The target was the crossover junction endodeoxyribonuclease RuvC from Nocardiaceae, with the sequence: MRTVLGIDPGARATGLCVLSGNQIVAHQTITSEGEIFPAERRYVLAVLEAGALLLQIHDVDLVAVETITRPSWHMKGRAAVDPTALLATAEVLGAVLGVDWPVNVTQIRPNRNGSQPLGTYPGELVSAGERRKAGWEARIGGGQLRHARSAYDVARLATKLARRTALTEGNS

The starting design was a 75-residue minibinder: MTNYEEILELLKEFSSTGVAEPENVKRLTELYNVEELDPNDAVDRGIKFFYAQVLVVYERQRDRDGDDDRGRRRR

Structure prediction before any mutation:
Amino acid sequence: MRTVLGIDPGARATGLCVLSGNQIVAHQTITSEGEIFPAERRYVLAVLEAGALLLQIHDVDLVAVETITRPSWHMKGRAAVDPTALLATAEVLGAVLGVDWPVNVTQIRPNRNGSQPLGTYPGELVSAGERRKAGWEARIGGGQLRHARSAYDVARLATKLARRTALTEGNS
Amino acid sequence: MTNYEEILELLKEFSSTGVAEPENVKRLTELYNVEELDPNDAVDRGIKFFYAQVLVVYERQRDRDGDDDRGRRRR
């Protein structure tokens, strides 16, 4: 059984979620209060410090972090898009990857993390406000818990991949 | 159980529930004020961060409870 710290880096918020087997055991969302780019040192440090403590207190044995997709910018198609949020996210991602974690770190490609219907997430990751809306299970949620839901999906994907690798490598 | 270990247990509970229970906040504050944390240790820096977060959540819970005249929330 693996205990995974899933991390969803972001410009304004970073989600953290600890998953033990199929069970959520902790989550945290770290938010940036100021300008998003360059990423503020205090925000970046808060992400790293929160990750370090969660790893220790929940006996995490794998860190999983969502990467960013390589931009396919070209001048005619992307001239109006402001890359600031993507650059800030890359700064946070780089900081996470740069930590000397005492466990393995795996990178998870973006895969609509945090964007599944609310009914697919554990109750800890759905707010009371979200639940009060009619038909809430089918809705795509937002707010602060959206980032934790993304980190949860990152951790689940990492757990799934680690299980598949163990089955493929062996009969050990 | 040492004071340090008790801090970790209280933060473990907070990280799992997301709720800053008043008795836990009081106890955590007492322990935090006497424990000497190493600023060069990543876990100890994480303790400092999470303690600050506990206080932020506690303040927010009190503000919501003050605005909600229908009753109390979890304790």
């Amino acid at each position: 059984m693996r205990t995974v710290l899933g991390i969803d880096p972001g410009a304004r918020a970073t989600g953290l979620c600890v998953l033990s087997g199929n069970q959520i055991v902790a989550h945290q969302t770290i938010t940036s209060e100021g300008e998003i780019f360059p990423a503020e040192r205090r925000y970046v440090l808060a992400v790293l410090e929160a990750g370090a403590l969660l790893l220790q207190i929940h006996d995490v044995d794998l860190v999983a972090v969502e990467t960013i997709t390589r931009p396919s910018w070209h001048m005619k198609g992307r001239a109006a898009v402001d890359p600031t949020a993507l650059l800030a996210t890359a700064e946070v991602l780089g900081a996470v990857l740069g930590v000397d974690w005492p466990v393995n770190v795996t990178q998870i490609r973006p895969n609509r993390n945090g964007s599944q219907p609310l009914g697919t997430y554990p109750g800890e990751l759905v707010s009371a406000g979200e639940r009060r809306k009619a038909g809430w299970e089918a809705r795509i949620g937002g707010g602060q818990l959206r980032h934790a839901r993304s980190a949860y999906d990152v951790a689940r994907l990492a757990t799934k991949l680690a299980r598949r690798t163990a089955l493929t490598e062996g009969n050990s | 159980m040492t004071n340090y270990e008790e801090i970790l247990e209280l933060l473990k509970e907070f990280s799992s529930t997301g709720v800053a229970e008043p008795e836990n906040v009081k106890r955590l504050t007492e322990l935090y004020n006497v424990e000497e944390l190493d600023p060069n240790d990543a876990v100890d820096r994480g303790i400092k961060f999470f303690y600050a977060q506990v206080l932020v959540v506690y303040e927010r819970q009190r503000d919501r409870d003050g605005d909600d005249d229908r009753g109390r929330r979890r304790r």

The site lay along a target helix, from about A46 to H58, and a neighbouring strand, from V25 to I30. From the binder's first helix, L8, L11 and K12 rested against target L53, I57 and H58, while S15 and S16 made hydrogen bonds at the strand. From its third helix, V43 met target Q56, R45 formed a salt bridge with target E49, and F49 and F50 covered the surface between helix and strand.

All structures and outcomes described here were predicted by a model, and none was measured in an experiment. Each variant was made from the best design so far, called the baseline, and compared with it. Substitution positions always refer to the binder.

The first variant, L to Y at position 8, was predicted to reduce binding. The leucine had rested on target I57, and with tyrosine the binder could not be placed reliably. A larger, more rigid ring may have fitted that spot poorly.

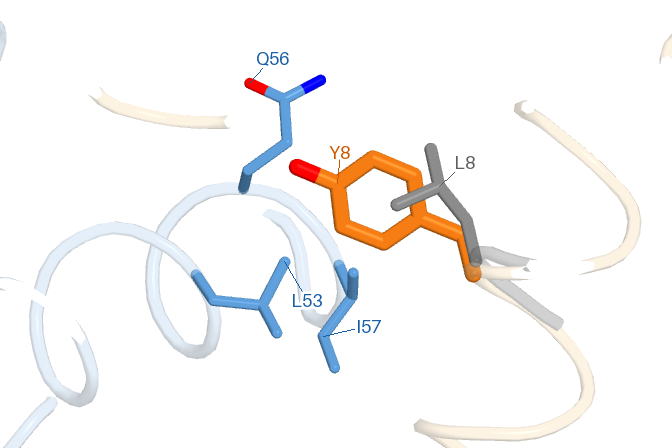
L to Y at position 8, laid onto the baseline pose, with the old side chain in gray, the new one in orange and target L53, Q56 and I57 in blue. Dashes in these pictures mark polar contacts in a single prediction; the text goes by what most predictions agree on, which may be fewer bonds.

With S to I at position 16 installed, the design was modelled as an inferior binder. The serine had made a hydrogen bond to the backbone of target V25, which an isoleucine side chain cannot do. That loss was a plausible cause, though the variant gave no dependable structure to check.

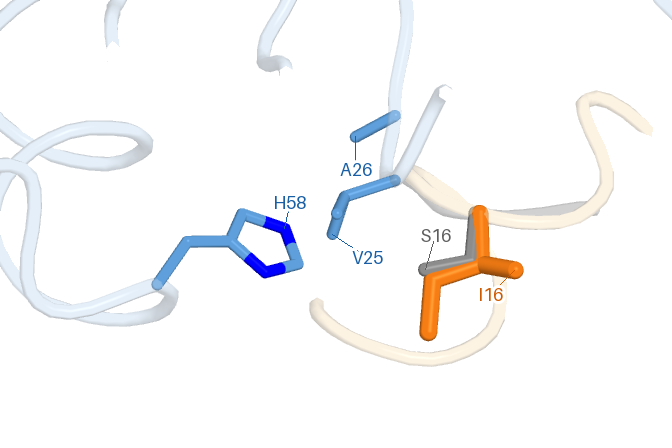
S to I at position 16, with target V25, A26 and H58.

Under K to M at position 12, predicted affinity moved downward. The lysine had lain against target I57 and H58, whereas the variant's placement was uncertain. Methionine offers a similarly long chain, so the charged tip of lysine may have mattered.

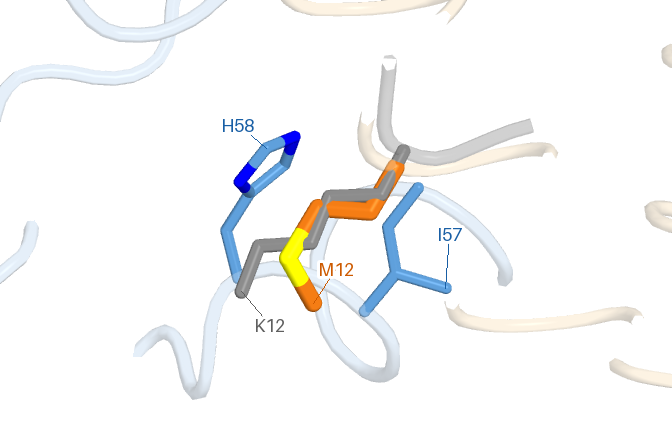
K to M at position 12, with target I57 and H58.

Once K to M at position 12 was introduced together with R to K at position 45, the computed interaction weakened. The arginine had both touched target E49 and paired with its charge. Lysine is also positive, but no trustworthy pose showed whether the salt bridge survived. Since the methionine had already been unfavourable alone, the effect at position 45 remained unknown.

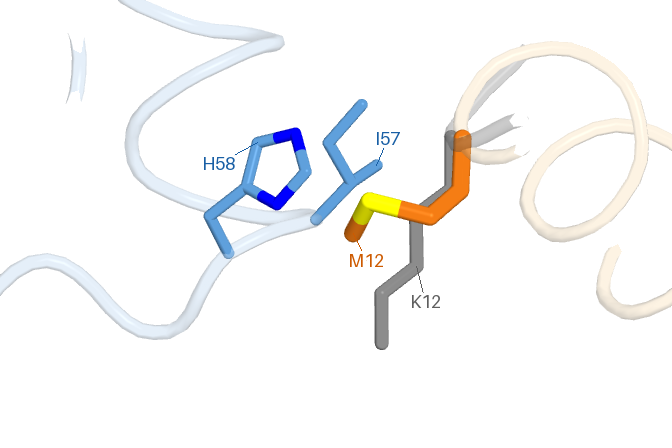
K to M at position 12 in the double variant, laid onto the baseline pose beside target I57 and H58.

Combining I to V at position 47 with F to E at position 50 was expected to leave the binder holding the target less tightly. I47 had only grazed target L53, but F50 had nestled among target Q28, A50, L53 and L54. The variant had no clear binding pose. Placing a charge in that largely nonpolar patch seemed the likelier problem, although the substitutions were not separated.

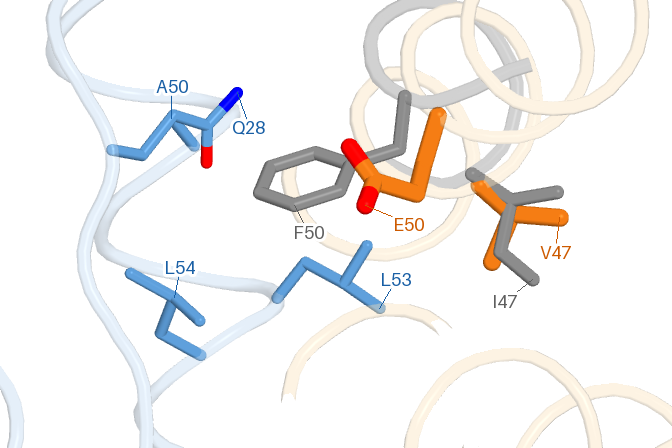
I to V at position 47 and F to E at position 50, with target Q28, A50, L53 and L54.

What Q to H at position 53 did to predicted binding was reduce it. The glutamine had scarcely reached target Q28, and the variant could not be positioned with confidence, so the contacts did not explain the result.

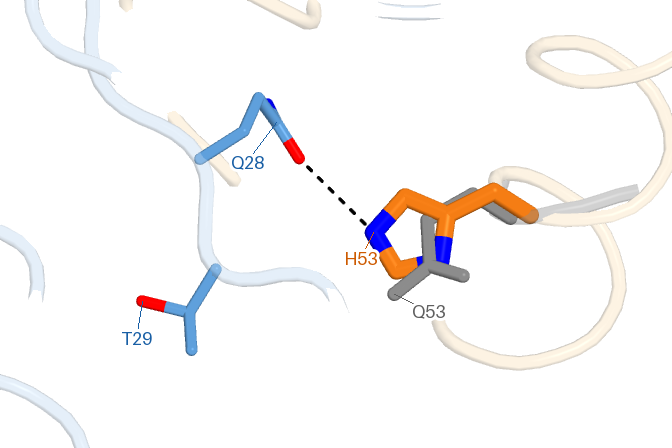
Q to H at position 53, with target Q28 and T29.

With S to W at position 15 and V to Q at position 43 in place, the prediction was again an inferior binder, with no settled pose. S15 had made a backbone-to-backbone hydrogen bond with target H27 and also bonded to target H58, while V43 had leaned on target Q56. Tryptophan may have been too bulky for so close an approach to the strand, but either substitution could have been responsible.

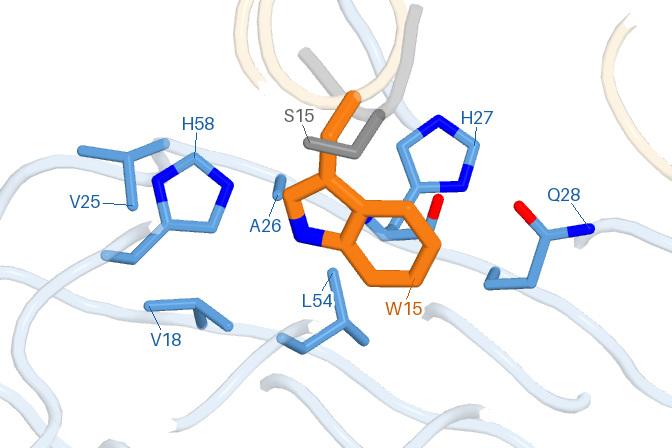
S to W at position 15, laid onto the baseline pose among target residues including V25, H27, L54 and H58.

Under A to L at position 42, computed affinity moved sharply upward. The alanine had only brushed target A52, whereas leucine settled against target L48, E49 and A52. The longer nonpolar side chain probably filled space along the target helix that a methyl group had left open. This variant became the baseline.

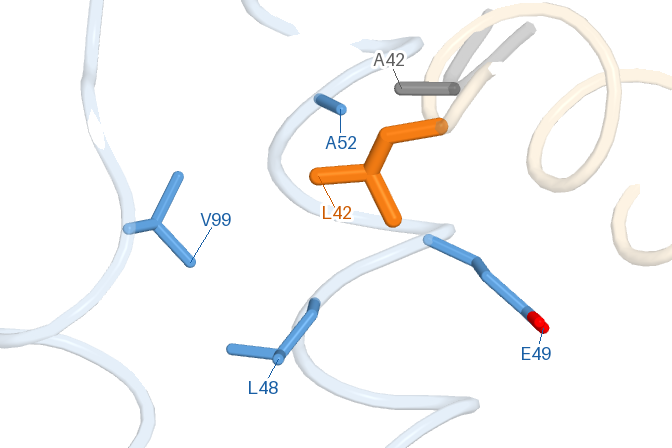
A to L at position 42, with target L48, E49, A52 and V99.

Once F to M at position 50 was introduced, the predicted interaction persisted essentially unaltered. Methionine kept the contact with target L53 but gave up target Q28, A50 and L54, and binder L11 also eased away from target L53. The contacts did not reveal why these losses cost so little. The baseline kept its phenylalanine.

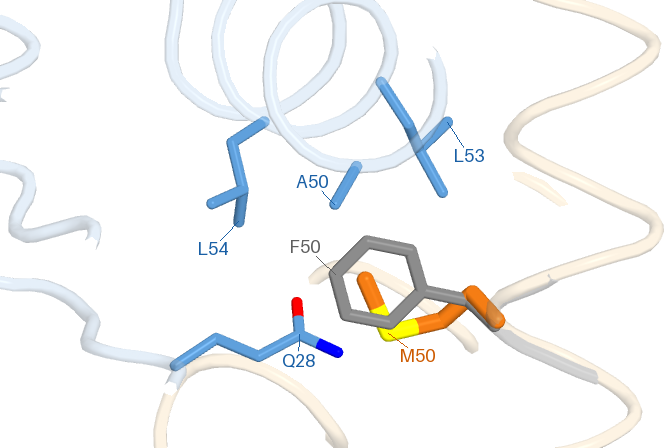
F to M at position 50, with target Q28, A50, L53 and L54.

F to I at position 50 left the binder less tightly bound in the prediction. Like methionine, isoleucine retained only target L53 from the ring's partners, so the contacts did not distinguish them. Isoleucine branches next to the backbone and may have adapted less easily than the flexible methionine.

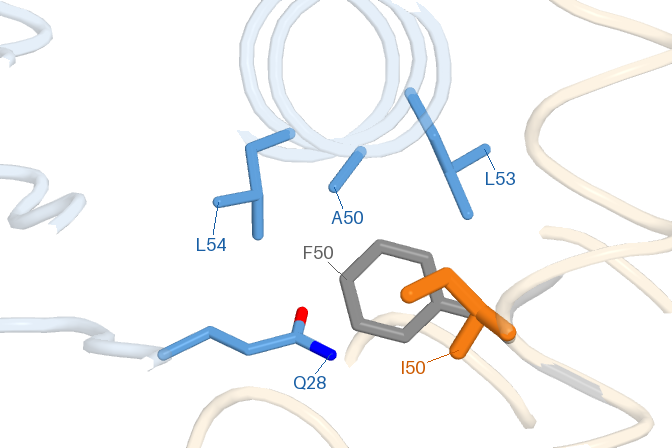
F to I at position 50, with target Q28, A50, L53 and L54.

The modelled effect of K to H at position 12 was to reduce binding. Histidine touched target I57 and H58 just as lysine had, so no lost partner accounted for it. Taken with the earlier methionine variant, this suggested that the position suited a side chain that was both long and positively charged.

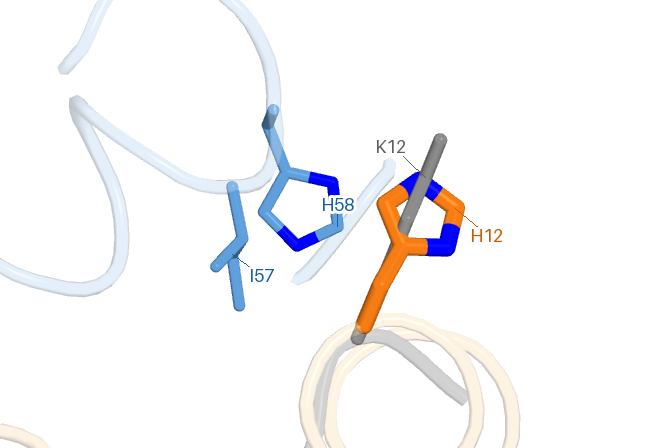
K to H at position 12, with target I57 and H58.

With I to M at position 47 installed, the design was predicted to be a far inferior binder. In this baseline the isoleucine sat against target L53, which methionine hardly reached. A compact, branched side chain may have been needed to brace that contact, a reminder that nonpolar residues of similar size are not interchangeable.

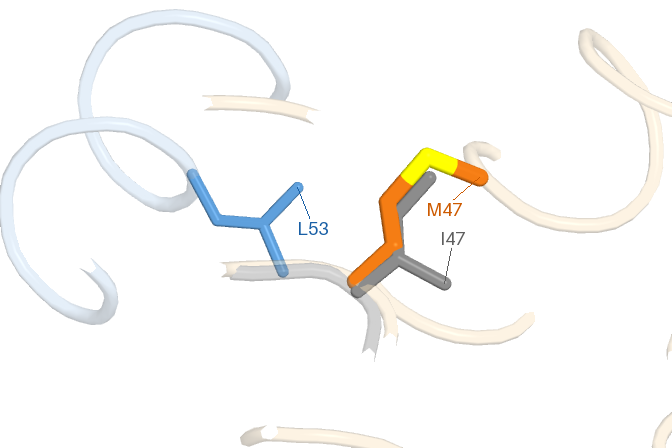
I to M at position 47, with target L53.

Under L to Q at position 8 together with F to R at position 49, predicted affinity rose. Q8 stayed against target I57 and added a hydrogen bond to target Q56. R49 kept target A46 but lost the ring's contacts with target I30 and A50. Its charge may have suited nearby target E49, although no salt bridge between them appeared.

Elsewhere, binder Q53 gained a hydrogen bond to target Q28, binder L11 drew back from target L53, and binder F50 let go of target A50 and L54. Some nonpolar packing had thus been traded for polar contacts. Neither substitution could be credited alone, and both entered the baseline.

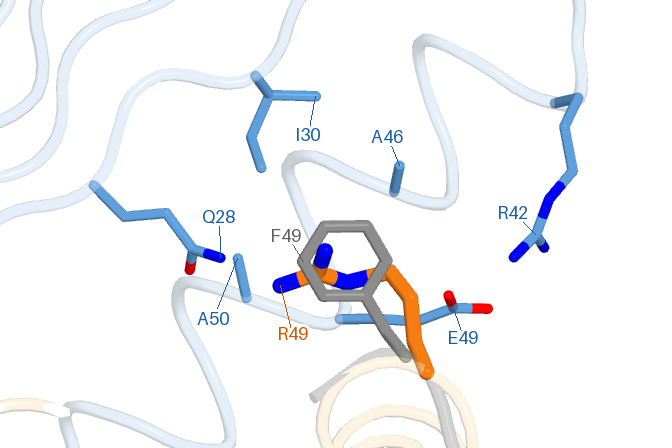
F to R at position 49, with target Q28, I30, R42, A46, E49 and A50.

Once L to F at position 11 was introduced, the modelled interaction weakened. Leucine had been only skimming target L53 and I57, and phenylalanine made fuller contact with L53. That added contact did not explain the decline, though the ring's bulk may have disturbed the fit around it.

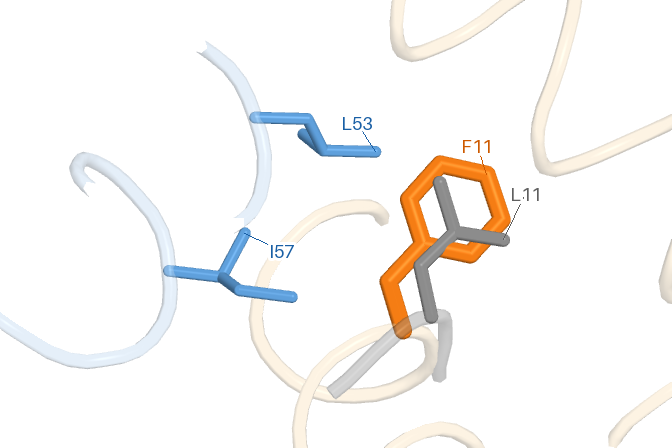
L to F at position 11, with target L53 and I57.

V to I at position 43, paired with I to R at position 47, was expected to leave the binder much less tightly bound. V43 had rested on target A52 and Q56, and I47 now lay at the fringe of target L53. No reliable pose emerged for the variant. A long, charged residue beside that leucine was a reasonable suspect, given the earlier sensitivity of position 47, but extra bulk at position 43 could also have contributed.

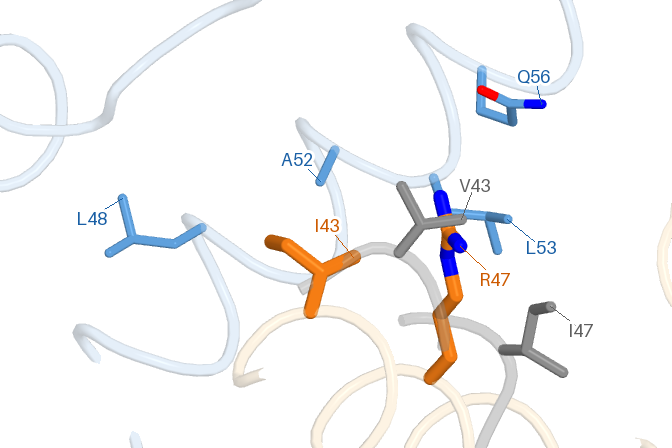
V to I at position 43 and I to R at position 47, laid onto the baseline pose with target L48, A52, L53 and Q56.

What R to D at position 49 did to computed binding was reduce it greatly. Arginine had reached target A46, while aspartate lost that contact and brought a negative charge close to target E49. Repulsion between the acidic groups was the likely reason.

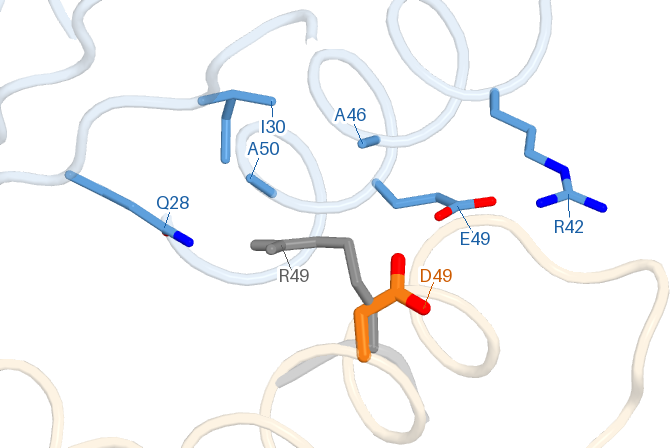
R to D at position 49, with target Q28, I30, R42, A46, E49 and A50.

With F to M at position 50 installed on the baseline that now carried Q8 and R49, the design was predicted to be a superior binder. Here the phenylalanine had touched only target Q28 and L53, and methionine kept L53. Because the ring had already withdrawn from target A50 and L54, there may have been less to lose, and a flexible chain may have fitted more comfortably. A substitution that had been neutral in one background was carried forward in this one.

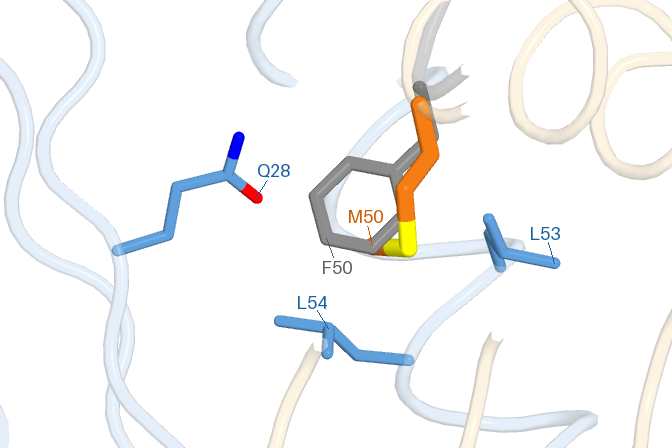
F to M at position 50, with target Q28, L53 and L54.

The best design overall therefore combined L to Q at position 8, A to L at position 42, F to R at position 49 and F to M at position 50. It ranked far above the start, and its interface was predicted with confidence. Its sequence was: MTNYEEIQELLKEFSSTGVAEPENVKRLTELYNVEELDPNDLVDRGIKRMYAQVLVVYERQRDRDGDDDRGRRRR

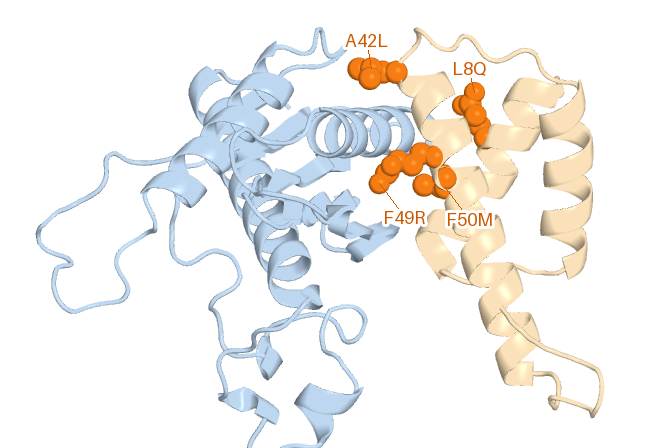
The whole final complex, with the target in pale blue, the binder in pale orange and the side chains that differ from the start as orange spheres.

Against this target, the predictions favoured well-fitted nonpolar side chains on the binder's third helix. The clearest case was leucine at position 42, which in the final model lay against target L48, E49, A52 and V99. Valine at position 43 covered target A52 and Q56, and position 47 did best as isoleucine. Position 50 suited methionine against target L53 once Q8 and R49 were present. Near target E49, the favoured design carried positive charge, with R45 forming the salt bridge and R49 resting on target A46.

Around that core, the predictions favoured polar residues: Q8 bonding to target Q56, Q53 to target Q28, and the small serines at positions 15 and 16 to target H58 and the V25 backbone, with lysine at position 12 lying across target I57 and H58. They disfavoured an acid at position 49, methionine at position 47, isoleucine at position 16 or 50, histidine at position 53, either replacement tried for K12, and the aromatic rings tried at positions 8 and 11.